# Side-chain substitutions in a minibinder against a DUF3168 protein

The target was a DUF3168 domain-containing protein from Actinomycetes.

Target sequence: MSTAAVPLLTAIFARLSGSAALQARGVRVYDEVPETAVTPYVTLGDPSELPSDQHDAQGLDVDLDLHVWSRYRGYKEAAEIVALLHAELDRKPLPVDGFTNVSIAAGGARYMRDPDPELRHGVAPFRVWLTVDSTP

Starting binder sequence: MSRRTRRLLEFARELEREFRESPYPYELYRLYFYVRFFRRNFSPKRFRRILRLLRAYYKFYRGNPEFIRDFRRRFGRLLEKYLGIDPDEFFRR

Backbone model:
């Protein structure tokens, strides 16, 4: 069974890193955050993949959370960045190497405090559906 | 690699396992991320930061008895097993 984790994360990283809207806000996107990272930034969570029954093709159902870290007082900055993540990804075409019929949908947002009193944490869940490209 | 370093890395590996099984994936995400970073980038300073973070999360969620019960059970057990640290004393600080 093919796995989607690496090509999916690669596609999402490229889409978000190339976003003019995120760049305009100085938002960095990381799959591994350096110790010196400056807020605001986005981290890619770990994908969780499950096979999805399909009639004549192998599908994958993937859950992936994107995490927003902000030091703006209150949730305004985190929420605005989540909205940008939704705008870049929700129901947008997303080519993923080795897969077809790729769809991605936003699953809302969650905001919370952190033991660091200056941090604000936003979570943007996404669900991704992909079909394994069976062309030899 | 020294025996002490190996034991600290085993502790970190078990922390990561317990985080993946926790019912609080969002609440603990920053601690989880730092434990993964430490496993790849060992230093005694980073290990001490993990211990400080464990105390910080315990203190921060002290008003949530369900969270604290689960957190103490999972991570207090590992403190005792791998580090010989009394969880009651550790979290009292």
């Amino acid at each position: 069974m093919s796995t989607a984790a690496v090509p999916l994360l690669t596609a999402i990283f490229a889409r978000l890193s190339g976003s003019a809207a995120l760049q305009a806000r100085g938002v960095r996107v990381y799959d591994e955050v350096p110790e010196t990272a400056v807020t605001p930034y986005v981290t890619l969570g770990d994908p969780s993949e499950l096979p999805s029954d399909q009639h004549d093709a192998q599908g994958l159902d993937v859950d992936l959370d994107l995490h927003v870290w902000s030091r703006y007082r209150g949730y305004k900055e985190a929420a605005e960045i989540v909205a940008l993540l939704h705008a870049e990804l929700d129901r947008k075409p997303l080519p993923v190497d080795g897969f077809t019929n790729v769809s991605i949908a936003a699953g809302g947002a969650r905001y919370m405090r952190d033991p660091d009193p200056e941090l604000r944490h936003g979570v943007a869940p996404f669900r991704v559906w992909l079909t394994v490209d069976s062309t030899p | 690699m020294s025996r002490r370093t190996r034991r600290l890395l085993e502790f970190a590996r078990e922390l990561e396992r317990e985080f993946r099984e926790s019912p609080y994936p969002y609440e603990l995400y920053r601690l989880y991320f730092y434990v993964r970073f430490f496993r790849r980038n060992f230093s005694p300073k980073r290990f001490r930061r993990i211990l400080r973070l464990l105390r910080a999360y315990y203190k921060f969620y002290r008003g949530n008895p369900e969270f604290i019960r689960d957190f103490r059970r999972r991570f207090g057990r590992l403190l005792e097993k791998y580090l010989g640290i009394d969880p009651d004393e550790f979290f009292r600080r």

All structures, and the effect of every substitution, were computed by a predictive model rather than measured.

## 1. F60L

The F60L mutant was much less likely to bind, by the model. Phe60, in the binder's third helix, had rested against a target loop at Arg113, Asp114 and Pro115. With leucine there, the binder could not be placed reliably. A flat aromatic ring can cover backbone and proline surfaces that a smaller, branched side chain may miss. The parent sequence was kept.

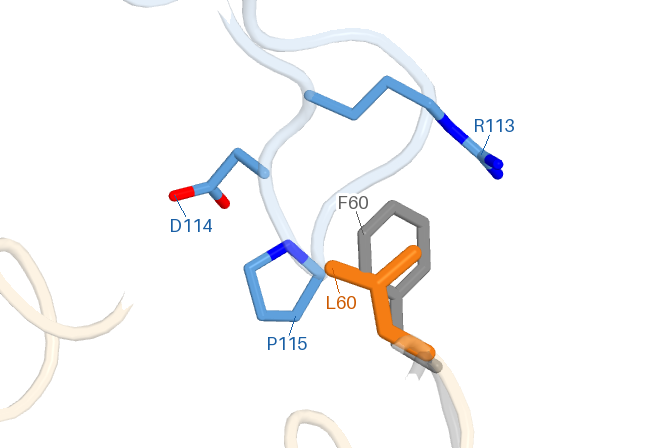
F60L beside target Arg113, Asp114 and Pro115, with the old side chain gray, the new one orange and target residues blue. In every panel, a dashed line is a polar contact in that particular model; the discussion ignores those that don't recur across predictions.

## 2. R30Y

R30Y was expected to hurt binding severely and was discarded. Arg30, in the binder's second helix, had lain against target Trp69, Asp114 and Leu119 and formed a salt bridge with the aspartate. The mutant had no dependable binding orientation. Tyrosine offers packing surface but no positive charge, so this site probably needed arginine's combination of a long chain and a charged tip.

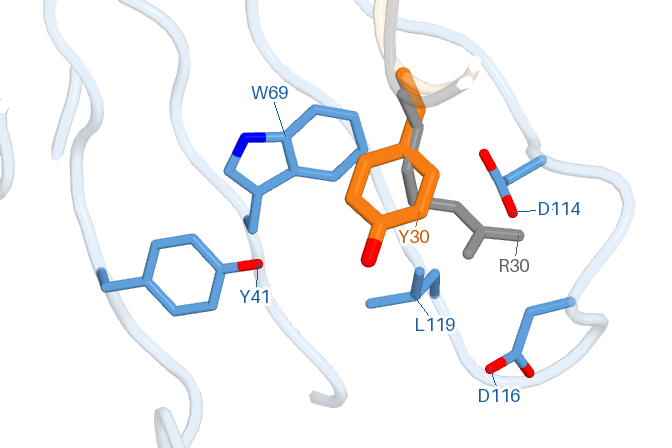
R30Y laid onto the earlier design's pose, with target Tyr41, Trp69, Asp114, Asp116 and Leu119.

## 3. F33L

With F33L, the model judged binding more likely, and this mutant became the parent sequence. Phe33, in the second helix, had packed against target Glu32 and Val33, whereas leucine only grazed Val33 and Thr43. Meanwhile, binder Arg36 gained a salt bridge to target Glu32. Removing the ring may have let neighboring side chains settle more favorably, even though position 33 itself made less contact.

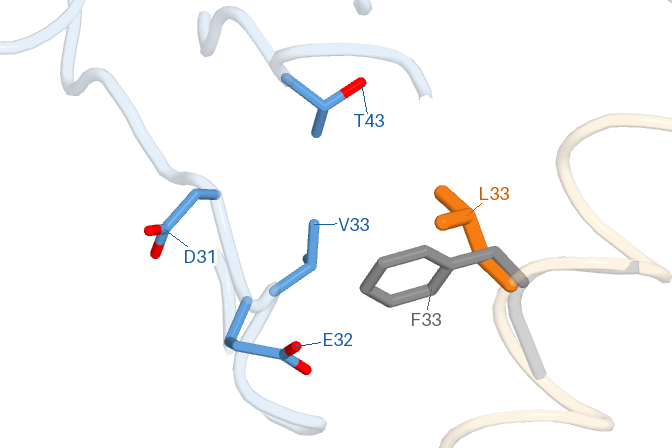
F33L near target Asp31, Glu32, Val33 and Thr43.

## 4. R46K

The R46K substitution was expected to hurt. From the third helix, binder Arg46 had formed a salt bridge with target Glu35, which lysine scarcely reached. Binder Tyr29 also lost its packing against target Trp69. Lysine preserves the charge, but arginine's longer reach and broad guanidinium group apparently suited this carboxylate better. Arg46 was retained.

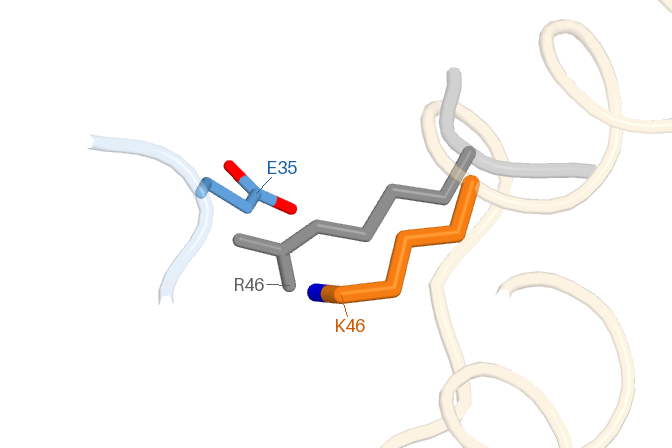
R46K and target Glu35.

## 5. A56S

A56S left the predicted likelihood of binding about the same. At this third-helix position, alanine and serine both merely brushed target Pro115, whose ring offers no hydrogen-bonding partner for a hydroxyl. The salt bridge between binder Arg36 and target Glu32 disappeared without evident cost. The parent sequence stayed as it was.

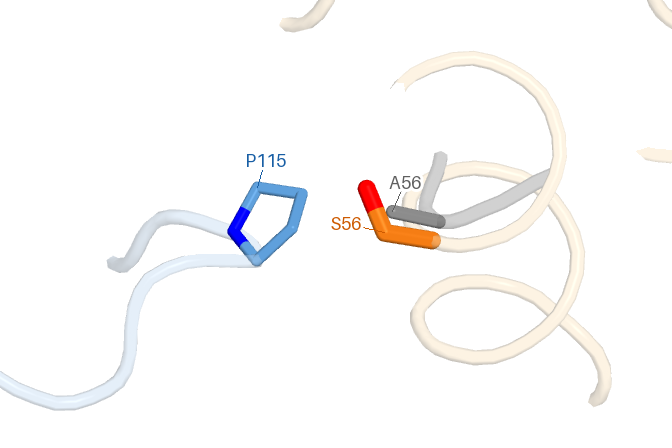
A56S next to target Pro115.

## 6. Y29E

Y29E was expected to help and was carried forward alongside F33L. Like the tyrosine it replaced in the second helix, glutamate packed against target His67 and Trp69. The differences lay elsewhere: binder Leu33 settled onto target Thr43, while binder Phe37 packed against target Glu32 and binder Asn41 hydrogen-bonded to it. Arg36 lost its salt bridge to that glutamate. The slimmer side chain may have allowed the helix to seat better while still reaching both target rings.

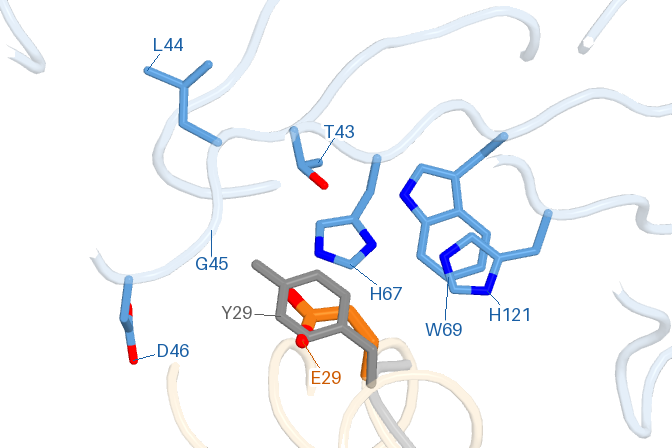
Y29E among target Thr43, Leu44, Gly45, Asp46, His67, Trp69 and His121.

## 7. F60K

By the model, F60K made binding far less likely, so Phe60 remained. The ring's contacts with target Arg113, Asp114 and Pro115 gave way to an uncertain placement of the whole binder. Lysine might in principle have paired with a nearby aspartate, but it lacks a flat face. Together with F60L, this suggested that neither aliphatic bulk nor positive charge could replace the aromatic ring.

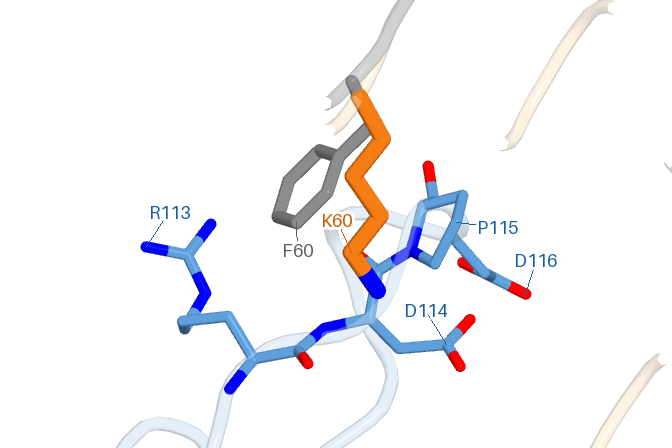
F60K laid onto the earlier design's pose, with target Arg113, Asp114, Pro115 and Asp116.

## 8. F37R

A large loss in predicted binding followed F37R, which was set aside. Phe37, in the second helix, had packed against target Glu32 and Glu35. Arginine kept contact with Glu35 and hydrogen-bonded to the backbone of target Glu35 and Ala37. However, binder Tyr26 and Tyr34 lost their hydrogen bonds to target Asp65 and Glu35, respectively, and Leu33 came off target Thr43. The new bonds seemed to come at the expense of the helix's overall fit.

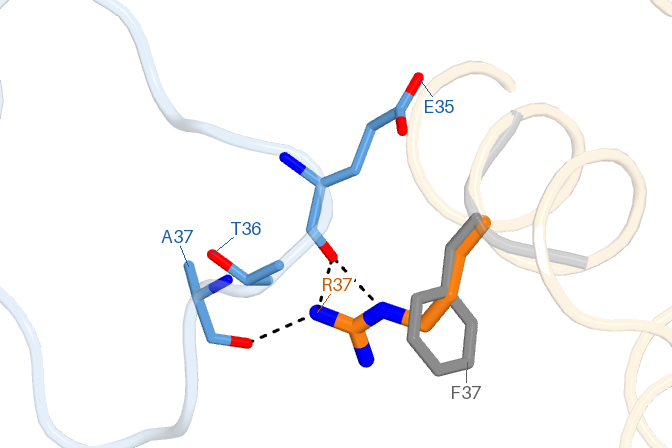
F37R with the old binder laid onto the new pose, near target Glu35, Thr36 and Ala37.

## 9. R49Q

The R49Q mutant was less likely to bind, by the model, and was not kept. Binder Arg49, in the third helix, had only skimmed target Glu35, and glutamine made no consistent contact with the target. So small a change in contact explained little. Electrostatic attraction acts over a distance, however, and the positive charge may have been useful near this acidic loop.

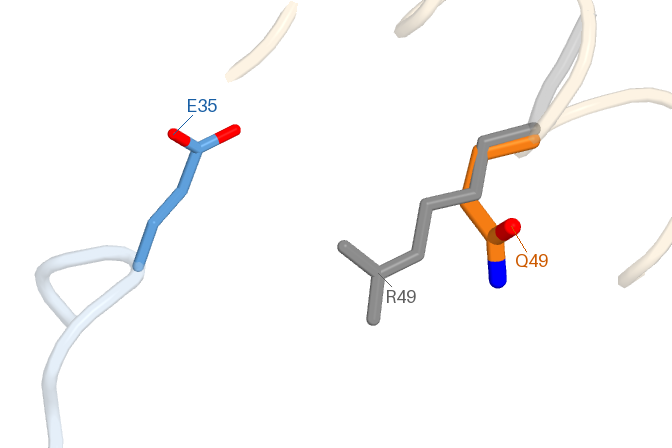
R49Q and target Glu35.

## 10. E29N

E29N was expected to hurt considerably, and Glu29 stayed. Asparagine still packed against target His67 and Trp69, and binder Arg20 even gained a salt bridge to target Asp46, so the contacts did not account for the result. Asparagine is shorter and less favorable in helices than either glutamate or tyrosine, which may have mattered. Simply shrinking this side chain was evidently not enough.

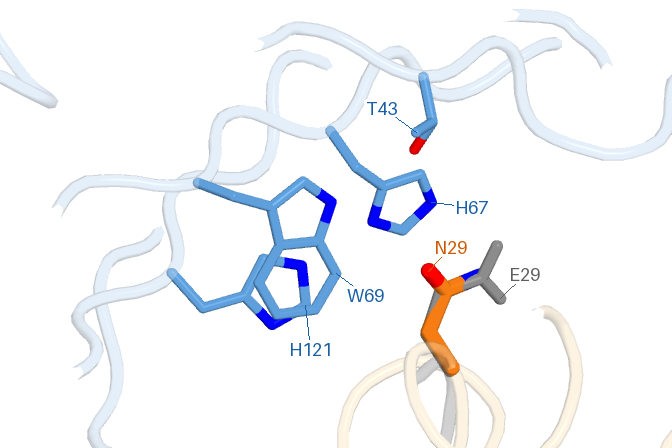
E29N near target Thr43, His67, Trp69 and His121.

## 11. L33Y

The model rated L33Y much less likely to bind than the parent sequence, which was retained. Leucine had packed on target Thr43; tyrosine instead lay against target Val33 and hydrogen-bonded to its backbone. Binder Tyr26 and Tyr34 lost their hydrogen bonds to target Asp65 and Glu35, and binder Tyr32 stopped packing on target Asp46. Since leucine had also outperformed phenylalanine here, an aromatic ring was probably too bulky for the best fit.

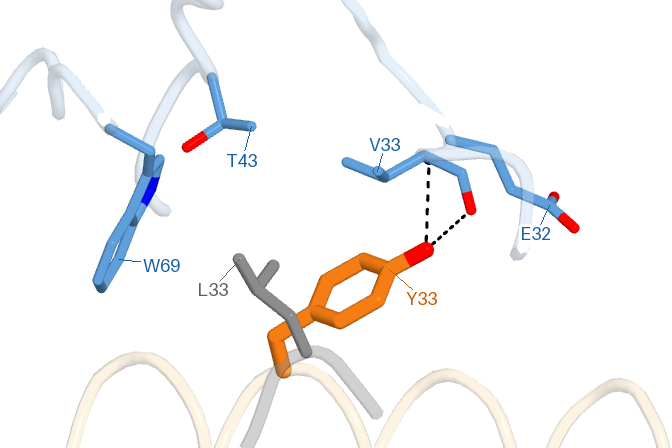
L33Y near target Glu32, Val33, Thr43 and Trp69.

## 12. A56L

A56L was expected to hurt and was dropped. Leucine turned alanine's glancing contact with target Pro115 into real packing, but binder Phe37 lost contact with target Glu32. Added bulk at position 56 may have shifted the binder, consistent with the tolerance for a small serine there.

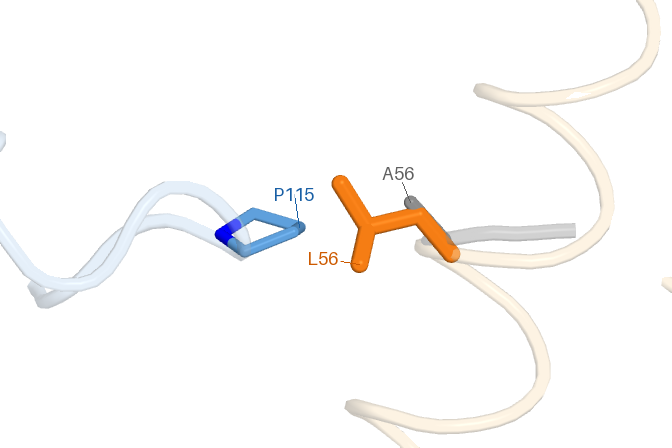
A56L next to target Pro115.

## 13. F37M

F37M sharply lowered the modelled likelihood of binding, leaving the parent sequence in place. Methionine kept phenylalanine's contact with target Glu32 but not with Glu35. Binder Glu29 and Leu33 gained packing on target His121 and Trp69, respectively, and binder Arg46 formed a salt bridge with Glu32. Yet the hydrogen bonds from binder Tyr34 to Glu35 and from Asn41 to Glu32 were lost. As with arginine, a flexible chain seemed unable to preserve the arrangement that the rigid ring supported.

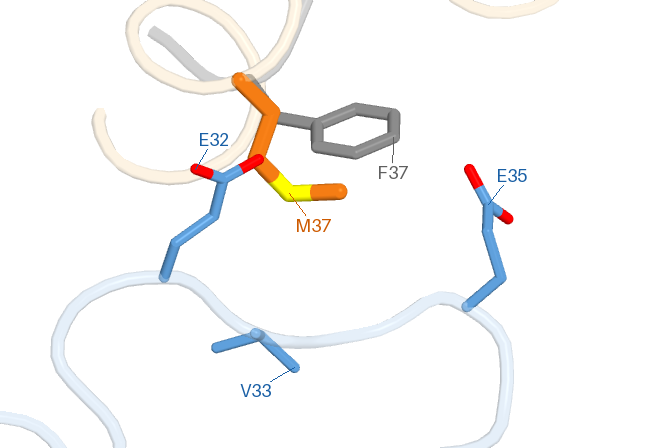
F37M beside target Glu32, Val33 and Glu35.

## 14. Y32K

The Y32K mutant was more likely to bind, by the model, and became the parent sequence. Binder Tyr32, in the second helix, had packed against and hydrogen-bonded to target Asp46. Lysine replaced these contacts with a salt bridge. Pairing opposite charges apparently outweighed two other losses: the hydrogen bond from binder Tyr26 to target Asp65, and the packing of binder Phe37 on target Glu32.

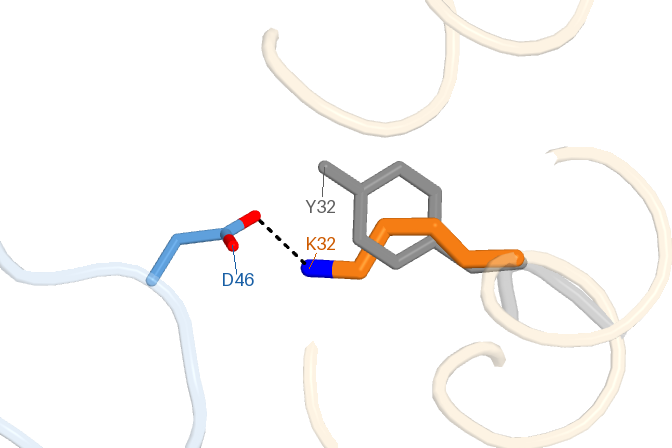
Y32K and target Asp46.

## 15. F37A

F37A was expected to hurt, so Phe37 was kept. The ring had packed on target Glu35, whereas alanine had no lasting contact with the target. As with methionine, binder Glu29 and Leu33 gained contacts with target His121 and Trp69, while Tyr34 and Asn41 lost their hydrogen bonds. Binder Arg46 also stopped packing on Glu35. Each replacement of Phe37 had broken the bond between Tyr34 and Glu35, suggesting that the ring helped organize its neighbors.

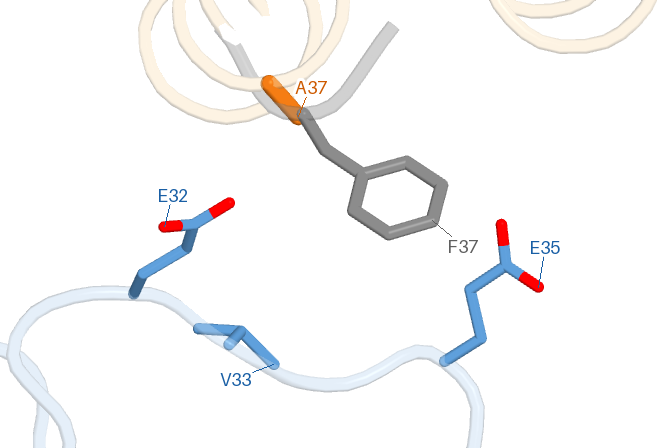
F37A beside target Glu32, Val33 and Glu35.

## 16. A56S

In the parent sequence that now carried Lys32, A56S was again expected to make little difference. Serine, like alanine, made only a marginal contact with target Pro115, consistent with either small residue fitting here. Ala56 was retained.

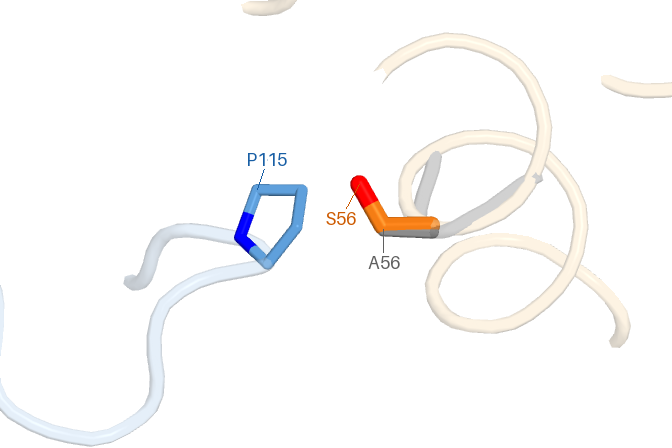
A56S next to target Pro115.

## What this target wants from a binder

The best design carried Y29E/Y32K/F33L. By the model, it was far more likely to bind than the starting sequence, and its interface was predicted with confidence.

Final binder sequence: MSRRTRRLLEFARELEREFRESPYPYELERLKLYVRFFRRNFSPKRFRRILRLLRAYYKFYRGNPEFIRDFRRRFGRLLEKYLGIDPDEFFRR

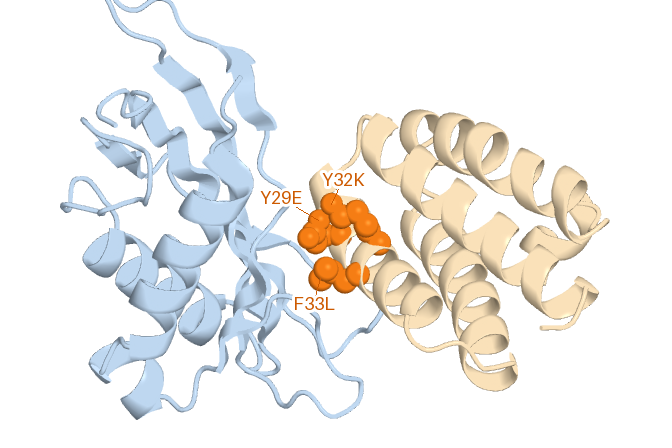
The whole final complex, with the target pale blue, the binder pale orange and the side chains that differ from the start shown as orange spheres.

The binder's second helix carried most of the interface. Against the target's strands, the predictions favored glutamate at binder position 29, on His67 and Trp69, and leucine at 33, on Thr43. Binder Tyr26 covered target Asp65, Arg110, Met112 and Val123, although it was never varied.

At the target's acidic residues, the predictions favored well-placed positive charges on the binder: Arg30 for Asp114, Lys32 for Asp46, and Arg46, with Arg49 nearby, for Glu35. The untested binder residues Arg36 and Arg40 added salt bridges to target Asp46 and Glu32. Against the target's loops, phenylalanine was preferred at binder position 37, on Glu35, and at 60, on Arg113 through Pro115, where binder Tyr57 also packed.

The predictions disfavored replacing either phenylalanine or the arginines at 30, 46 and 49. They also argued against asparagine at 29, an aromatic ring at 33 and bulk at 56. A new contact at the substituted position was no guarantee of better predicted binding when contacts elsewhere were lost.